An aspartate sits on a β-strand of ribosomal protein L25 from Buchnera aphidicola, in a site that mixes hydrophobic and polar side chains with several arginines and lysines. This protein, part of the 50S subunit, is the target for a helical minibinder of 79 residues.

Target: MIVLNGLKRKKSGTQNSRRLRLTENFPSIIYRKNLSSILISLNQNELLKIYDKIDNFKHKKFQIKLKKKNIFVKILEIQFHSFKHKFLHIDFLFLKKII

Starting binder: SELIENIIATTKDYIGIFARYEDRPRGERAMRELNRVVREYEGKSIKEQVEAMMEVIKKYKVPVTEAFLRYLERVIREN

Computed backbone of the complex, before any changes:
Amino acid sequence: MIVLNGLKRKKSGTQNSRRLRLTENFPSIIYRKNLSSILISLNQNELLKIYDKIDNFKHKKFQIKLKKKNIFVKILEIQFHSFKHKFLHIDFLFLKKII
Amino acid sequence: SELIENIIATTKDYIGIFARYEDRPRGERAMRELNRVVREYEGKSIKEQVEAMMEVIKKYKVPVTEAFLRYLERVIREN
Repeated sequence: MIVLNGLKRKKSGTQNSRRLRLTENFPSIIYRKNLSSILISLNQNELLKIYDKIDNFKHKKFQIKLKKKNIFVKILEIQFHSFKHKFLHIDFLFLKKII
Repeated sequence: SELIENIIATTKDYIGIFARYEDRPRGERAMRELNRVVREYEGKSIKEQVEAMMEVIKKYKVPVTEAFLRYLERVIREN
């Protein structure tokens, strides 16, 4: 089980875009069946370190730690930079909550 | 509604990425148009609001994931 540290984001997409860039974070979304999506940010360096070490990264399942809860997700799609080793955005699917 | 607010925020994320890494002038125009659409379509149906935002994405050729496009299409179908 791969564990990621996530930060839940406020609904306004304009807050702290500068702060995201300063801390090397990138935006992601977690889609949920019949529920609203969850907007999060993830750390670029944390994700790249895992990505570089693990085969079949996109097909793995992840536990995302949020401040008050842990959730189990899988990756739907990854948006990479065209020529830099950098994540731009990840779309996840919610699978279940983990206490 | 939380559904619309999350779609607006995610669309802004994609436009912001586009403006930062690919085409700043067009990305900035796309962001201004999105803000106008959000304001103009406030109070309209969920379908109308999401369709208007999809039109901004198309007009400015903002790259988004296929997962996001499928999600928006599903929201439109179900509303």

All structures and outcomes here are computed, with each variant judged by a score for its predicted interface and none by an experiment. Each is made from the best design so far and compared with it, and its changes carry forward only if it is superior.

## Variant 1: N6E

The binder's Asn6, in helix 1, hydrogen bonds to the backbone of target Ser37 and rests against Leu39. With glutamate here, the modelled interface deteriorates sharply. The binder can no longer be placed reliably, leaving no contacts to explain why.

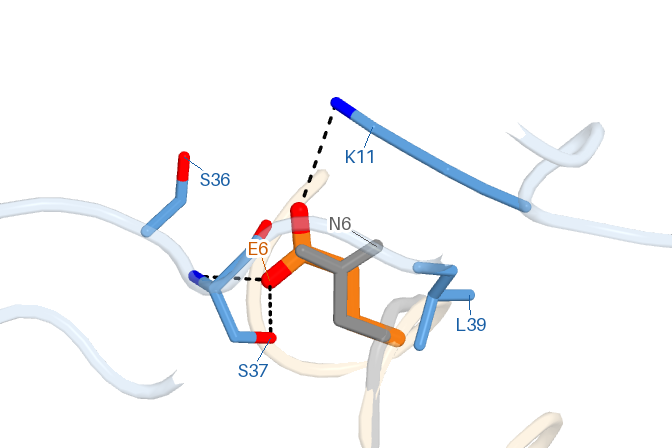
N6E near target Lys11, Ser36, Ser37 and Leu39, with the old side chain gray, the new one orange and target residues blue. Dashes in these pictures mark polar contacts in a single prediction; the description keeps to bonds found in a majority of the models.

## Variant 2: K12Y+A67R

Binder Lys12, in helix 1, has no steady partner, while Ala67, in helix 4, nestles against target Leu76 and Asp91 and makes a backbone hydrogen bond to Glu77. The variant is far inferior by the score, and its placement is uncertain. Arginine may be too large for alanine's space, though neither change is tested alone.

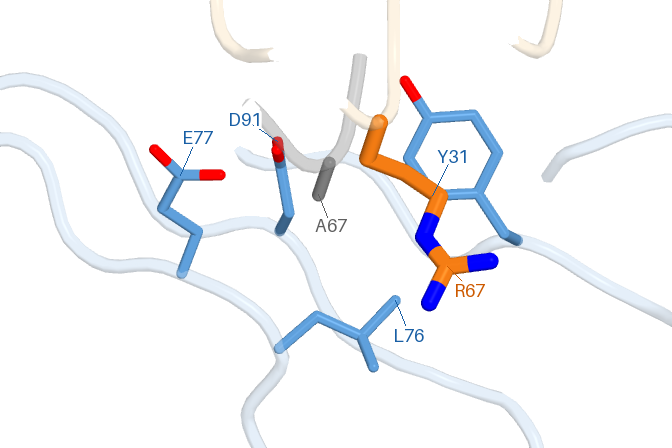
A67R with target Tyr31, Leu76, Glu77 and Asp91.

## Variant 3: D13W+I17M

In helix 1, binder Asp13 forms a salt bridge with target Arg9 and touches Pro27, while binder Ile17 meets target Leu88. Replacing both is predicted to destabilize the complex greatly. No dependable arrangement emerges, and the loss of the charge pair is one plausible cause.

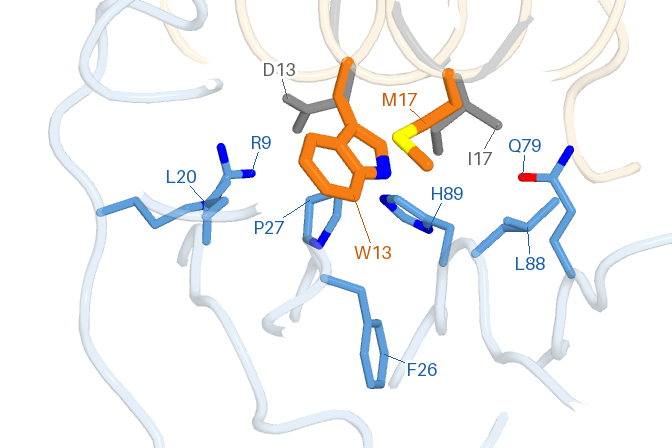
D13W+I17M laid onto the earlier design's pose, with target residues including Arg9, Pro27 and Leu88.

## Variant 4: E66Q+A67G

Binder Glu66 and Ala67 both hydrogen bond to target Glu77 through their backbones, and the alanine also touches Leu76 and Asp91. By the score, this variant is much inferior. The backbone bonds survive, but glycine loses the other contacts. The missing methyl group probably matters, and glycine may also loosen helix 4.

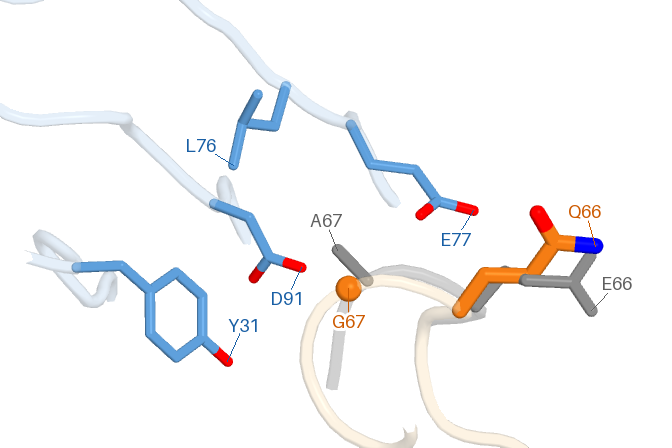
E66Q+A67G with target Tyr31, Leu76, Glu77 and Asp91.

## Variant 5: R20Q

Binder Arg20, in helix 1, holds its positive charge close to target Arg21. With glutamine, the modelled interface improves, and the change carries forward. The new side chain only grazes Arg21, so relief of repulsion is the likely reason, even though binder Arg24 now approaches target Arg18.

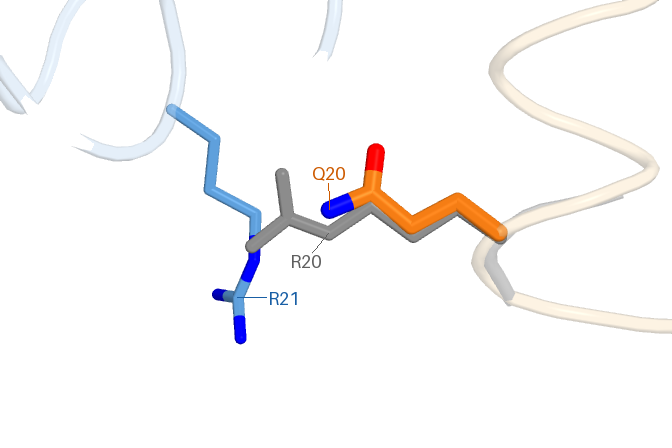
R20Q beside target Arg21.

## Variant 6: L3I

Leu3, in the binder's first helix, makes no lasting contact with the target. Isoleucine leaves the score essentially unchanged, so leucine stays. The new residue finds no steady partner either, which probably explains the indifference.

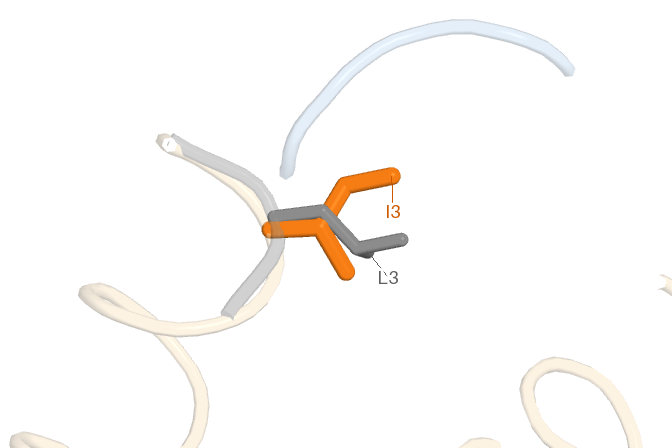
L3I, with no target residue close enough to draw.

## Variant 7: T65R

From a binder loop, Thr65 lies against target Glu77 and Asp91 and hydrogen bonds to the latter. Arginine is predicted to destabilize the complex severely. It touches both acids and Gln79, but the hydrogen bond is gone, as are those from binder Tyr14 to target His89 and from binder Asn6 to the target's Ser37 side chain. Despite its complementary charge, the long residue seems to disturb the wider fit.

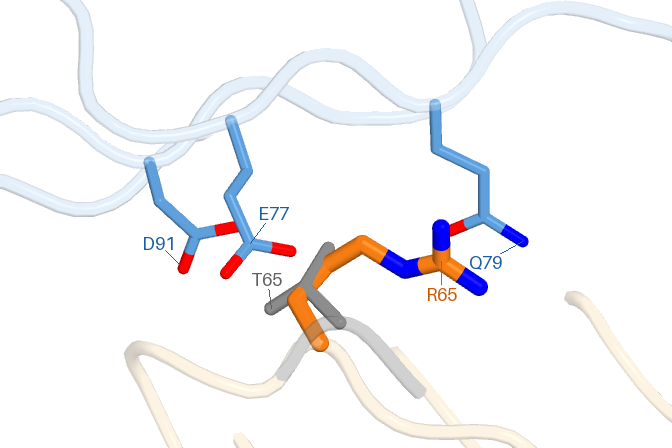
T65R with target Glu77, Gln79 and Asp91.

## Variant 8: E2S+E5L

Early in helix 1, binder Glu2 hydrogen bonds to target Ser36, and binder Glu5 leans on target Lys11. The variant is inferior by the score. Serine and leucine hardly reach those partners, and binder Tyr21 loses a hydrogen bond to target Lys86. Removing negative charge near Lys11 may contribute.

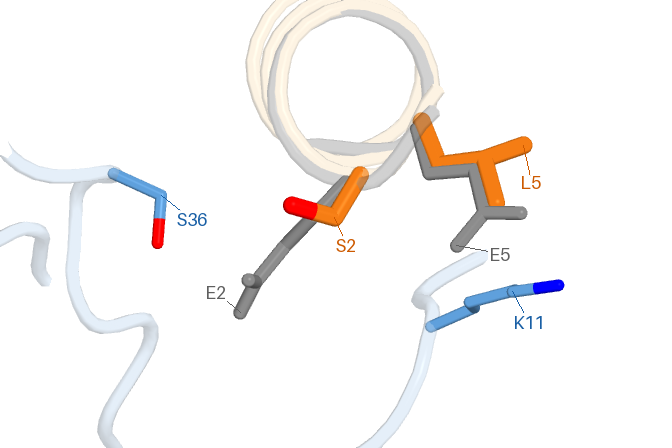
E2S+E5L with target Lys11 and Ser36.

## Variant 9: E5D+T65I

These changes shorten binder Glu5, next to target Lys11, and replace binder Thr65, which touches target Glu77 and hydrogen bonds to Asp91. The modelled interface deteriorates badly, with no trustworthy position for the binder. Isoleucine lacks threonine's hydroxyl, a likely cost, although the shorter acid could share the blame.

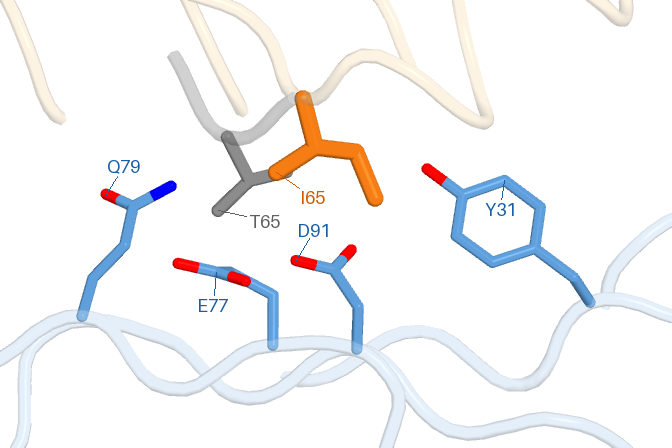
T65I with target Tyr31, Glu77, Gln79 and Asp91.

## Variant 10: N6E+Y14R

Binder Asn6 hydrogen bonds to target Ser37 and touches Leu39. Further along helix 1, Tyr14 lies against target Gln79 and His89 and hydrogen bonds to His89 and Asp91. Together, the changes are predicted to stabilize the complex, and both are kept.

Glu6 contacts target Lys11, Ser36 and Ser37, retaining the bond to the Ser37 backbone. Arg14 forms a salt bridge with target Asp91 and a hydrogen bond with Tyr31. Since N6E alone is far inferior in the starting design, its effect appears to depend on context, here binder Arg14 and Gln20.

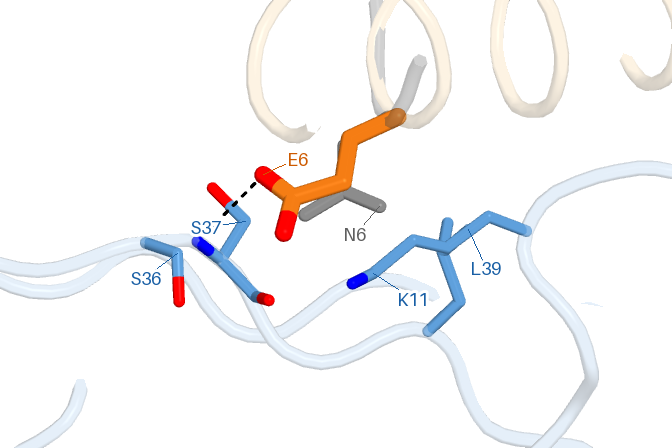
N6E with target Lys11, Ser36, Ser37 and Leu39.

## Variant 11: E2Q+Y71F

Binder Glu2 now forms a salt bridge with target Lys11, while Tyr71, in helix 4, touches target Tyr31 and hydrogen bonds to Ser37. This pair proves inferior by the score. Gln2 merely brushes the lysine, and Phe71 keeps the ring contact without the hydrogen bond. Either polar loss could be responsible.

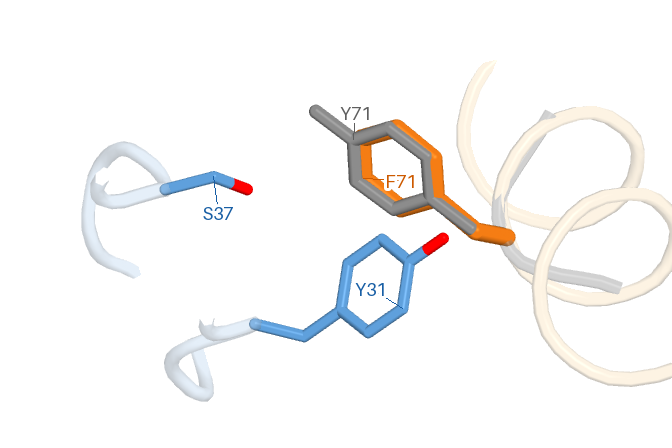
Y71F with target Tyr31 and Ser37.

## Variant 12: Y21W+F68Y

Binder Tyr21, in helix 1, sits against target His81, Lys86 and Leu88, hydrogen bonding to the lysine. Binder Phe68, in helix 4, just reaches target Tyr31. With both enlarged, the modelled interface deteriorates.

Trp21 reaches target Arg21 and makes a backbone hydrogen bond to His81 but loses the bond to Lys86, while binder Tyr68 remains peripheral. Binder Arg14 loses its bond to target Tyr31, and binder Ala67 parts from target Leu76, suggesting that the added bulk shifts the binder.

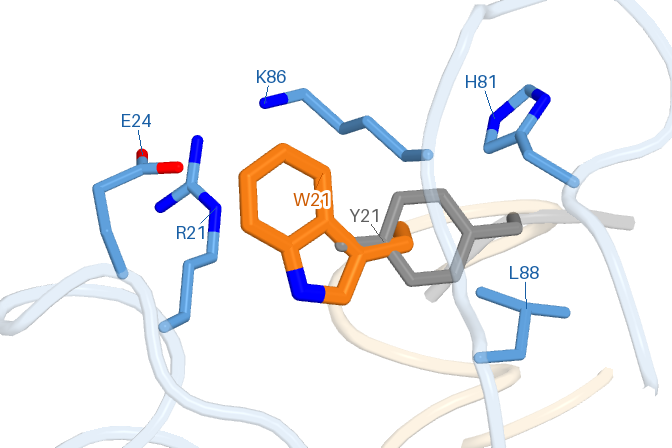
Y21W with target Arg21, Glu24, His81, Lys86 and Leu88.

## Variant 13: R14F+Y71H

Binder Arg14 pairs with target Asp91 and hydrogen bonds to Tyr31, while binder Tyr71 touches that same tyrosine and bonds to target Ser37. The variant is superior by the score and becomes the best design so far.

Phe14 settles against target Gln79 and His89, much as the original tyrosine does. His71 stays against target Tyr31, and binder Glu6 gains a hydrogen bond to target Ser37. Aromatic packing may compensate for the lost salt bridge, but the credit cannot be divided between the changes.

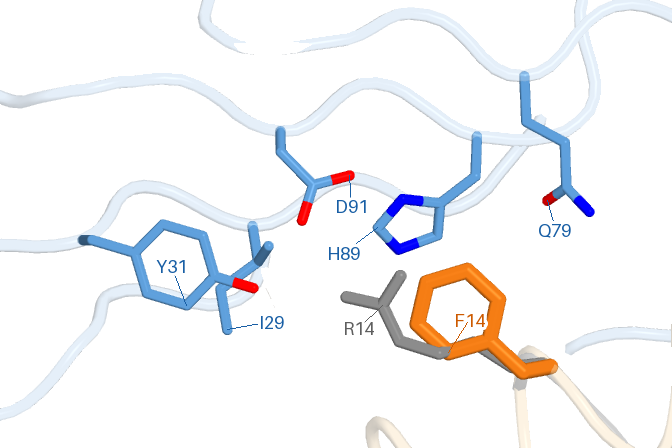
R14F with target Ile29, Tyr31, Gln79, His89 and Asp91.

## Variant 14: E6K+F68L

Binder Glu6 touches target Lys11 and hydrogen bonds to Ser37, whereas binder Phe68 only skims target Tyr31 and Asp91. The changes are predicted to destabilize the complex strongly. Lys6 keeps the bond to the target's Ser37 backbone and meets Leu39, and binder Leu68 makes little contact. The salt bridge from binder Glu2 to target Lys11 disappears, suggesting that positive charge is unwelcome here.

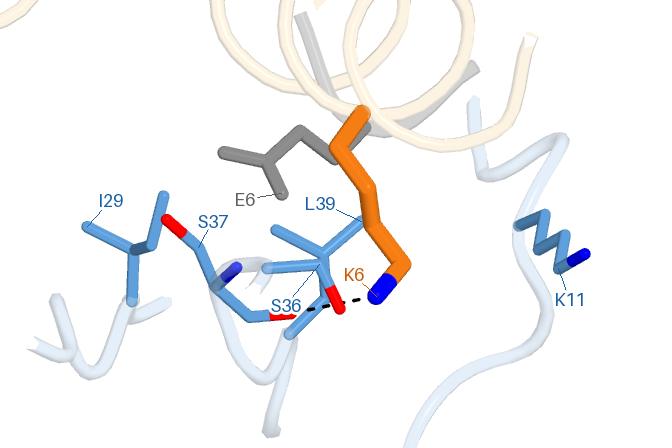
E6K with target Lys11, Ile29, Ser36, Ser37 and Leu39.

## Variant 15: E66S+A67L

Binder Glu66 and Ala67 still make backbone bonds to target Glu77, with the alanine against Leu76 and Asp91. The modelled interface deteriorates steeply. Leucine keeps those contacts and adds target Tyr31, but helix 1 loses its contact with target Ile29 and its hydrogen bonds to Ser17 and Arg21. A larger residue may lever the binder out of position, although the serine's part is unknown.

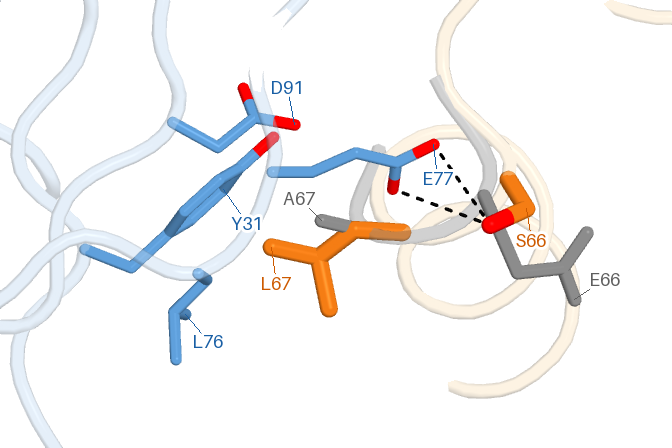
E66S+A67L with target Tyr31, Leu76, Glu77 and Asp91.

## Variant 16: Q20Y

Binder Gln20 by now touches target Arg21 and hydrogen bonds to it. Tyrosine is superior by the score and is kept. It lies against the arginine without that bond, while binder Thr10 loses contact with target Ile29. A favorable meeting of aromatic ring and positive side chain is a plausible explanation.

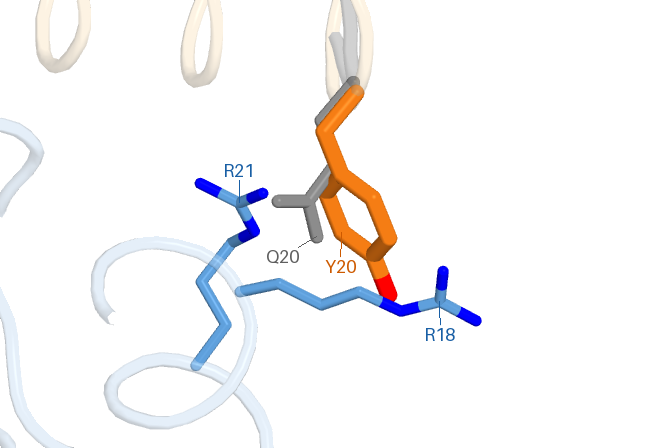
Q20Y with target Arg18 and Arg21.

## What the predictions favor

The best design overall is variant 16, which carries N6E+Y14F+R20Y+Y71H relative to the start and is far superior to it by the score.

Final binder: SELIEEIIATTKDFIGIFAYYEDRPRGERAMRELNRVVREYEGKSIKEQVEAMMEVIKKYKVPVTEAFLRHLERVIREN

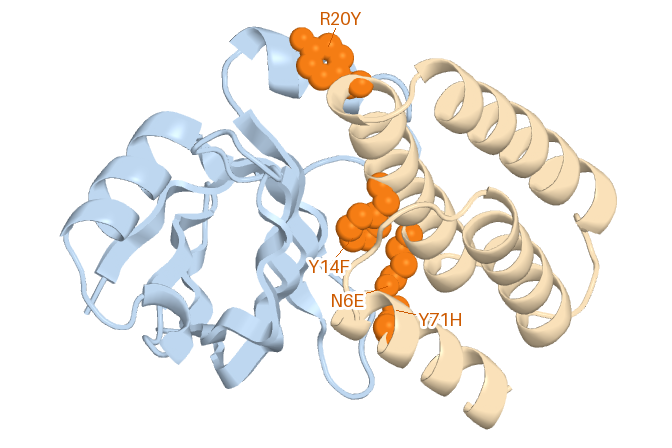
The final complex, with the target pale blue, the binder pale orange and side chains that differ from the start as orange spheres.

Along binder helix 1, the predictions favor acids facing the target's positive loop residues: Glu2 opposite Lys11, and Asp13 opposite Arg9. Glutamate at binder position 6 can engage target Lys11 and Ser37, though only in a suitable context. Further on, aromatic and hydrophobic side chains carry the interface, with binder Phe14 against target Gln79 and His89, binder Ile17 and Tyr21 around target Leu88, and binder Tyr20 against target Arg21. Position 20 offers the cleanest evidence, since single changes rank tyrosine above glutamine and glutamine above arginine.

Around target Asp91 and Glu77, the predictions favor a close fit: a small hydrogen bond donor at binder position 65, backbone bonds from 66 and 67, and alanine at 67. Nearby, a ring at binder position 71 meets target Tyr31. Much of this evidence comes from paired changes, but it argues against positive charge facing target Lys11 or Arg21. It also argues against removing the binder's salt-bridging acids, enlarging its Tyr21, giving up its Thr65 hydroxyl, or making its Ala67 either larger or smaller.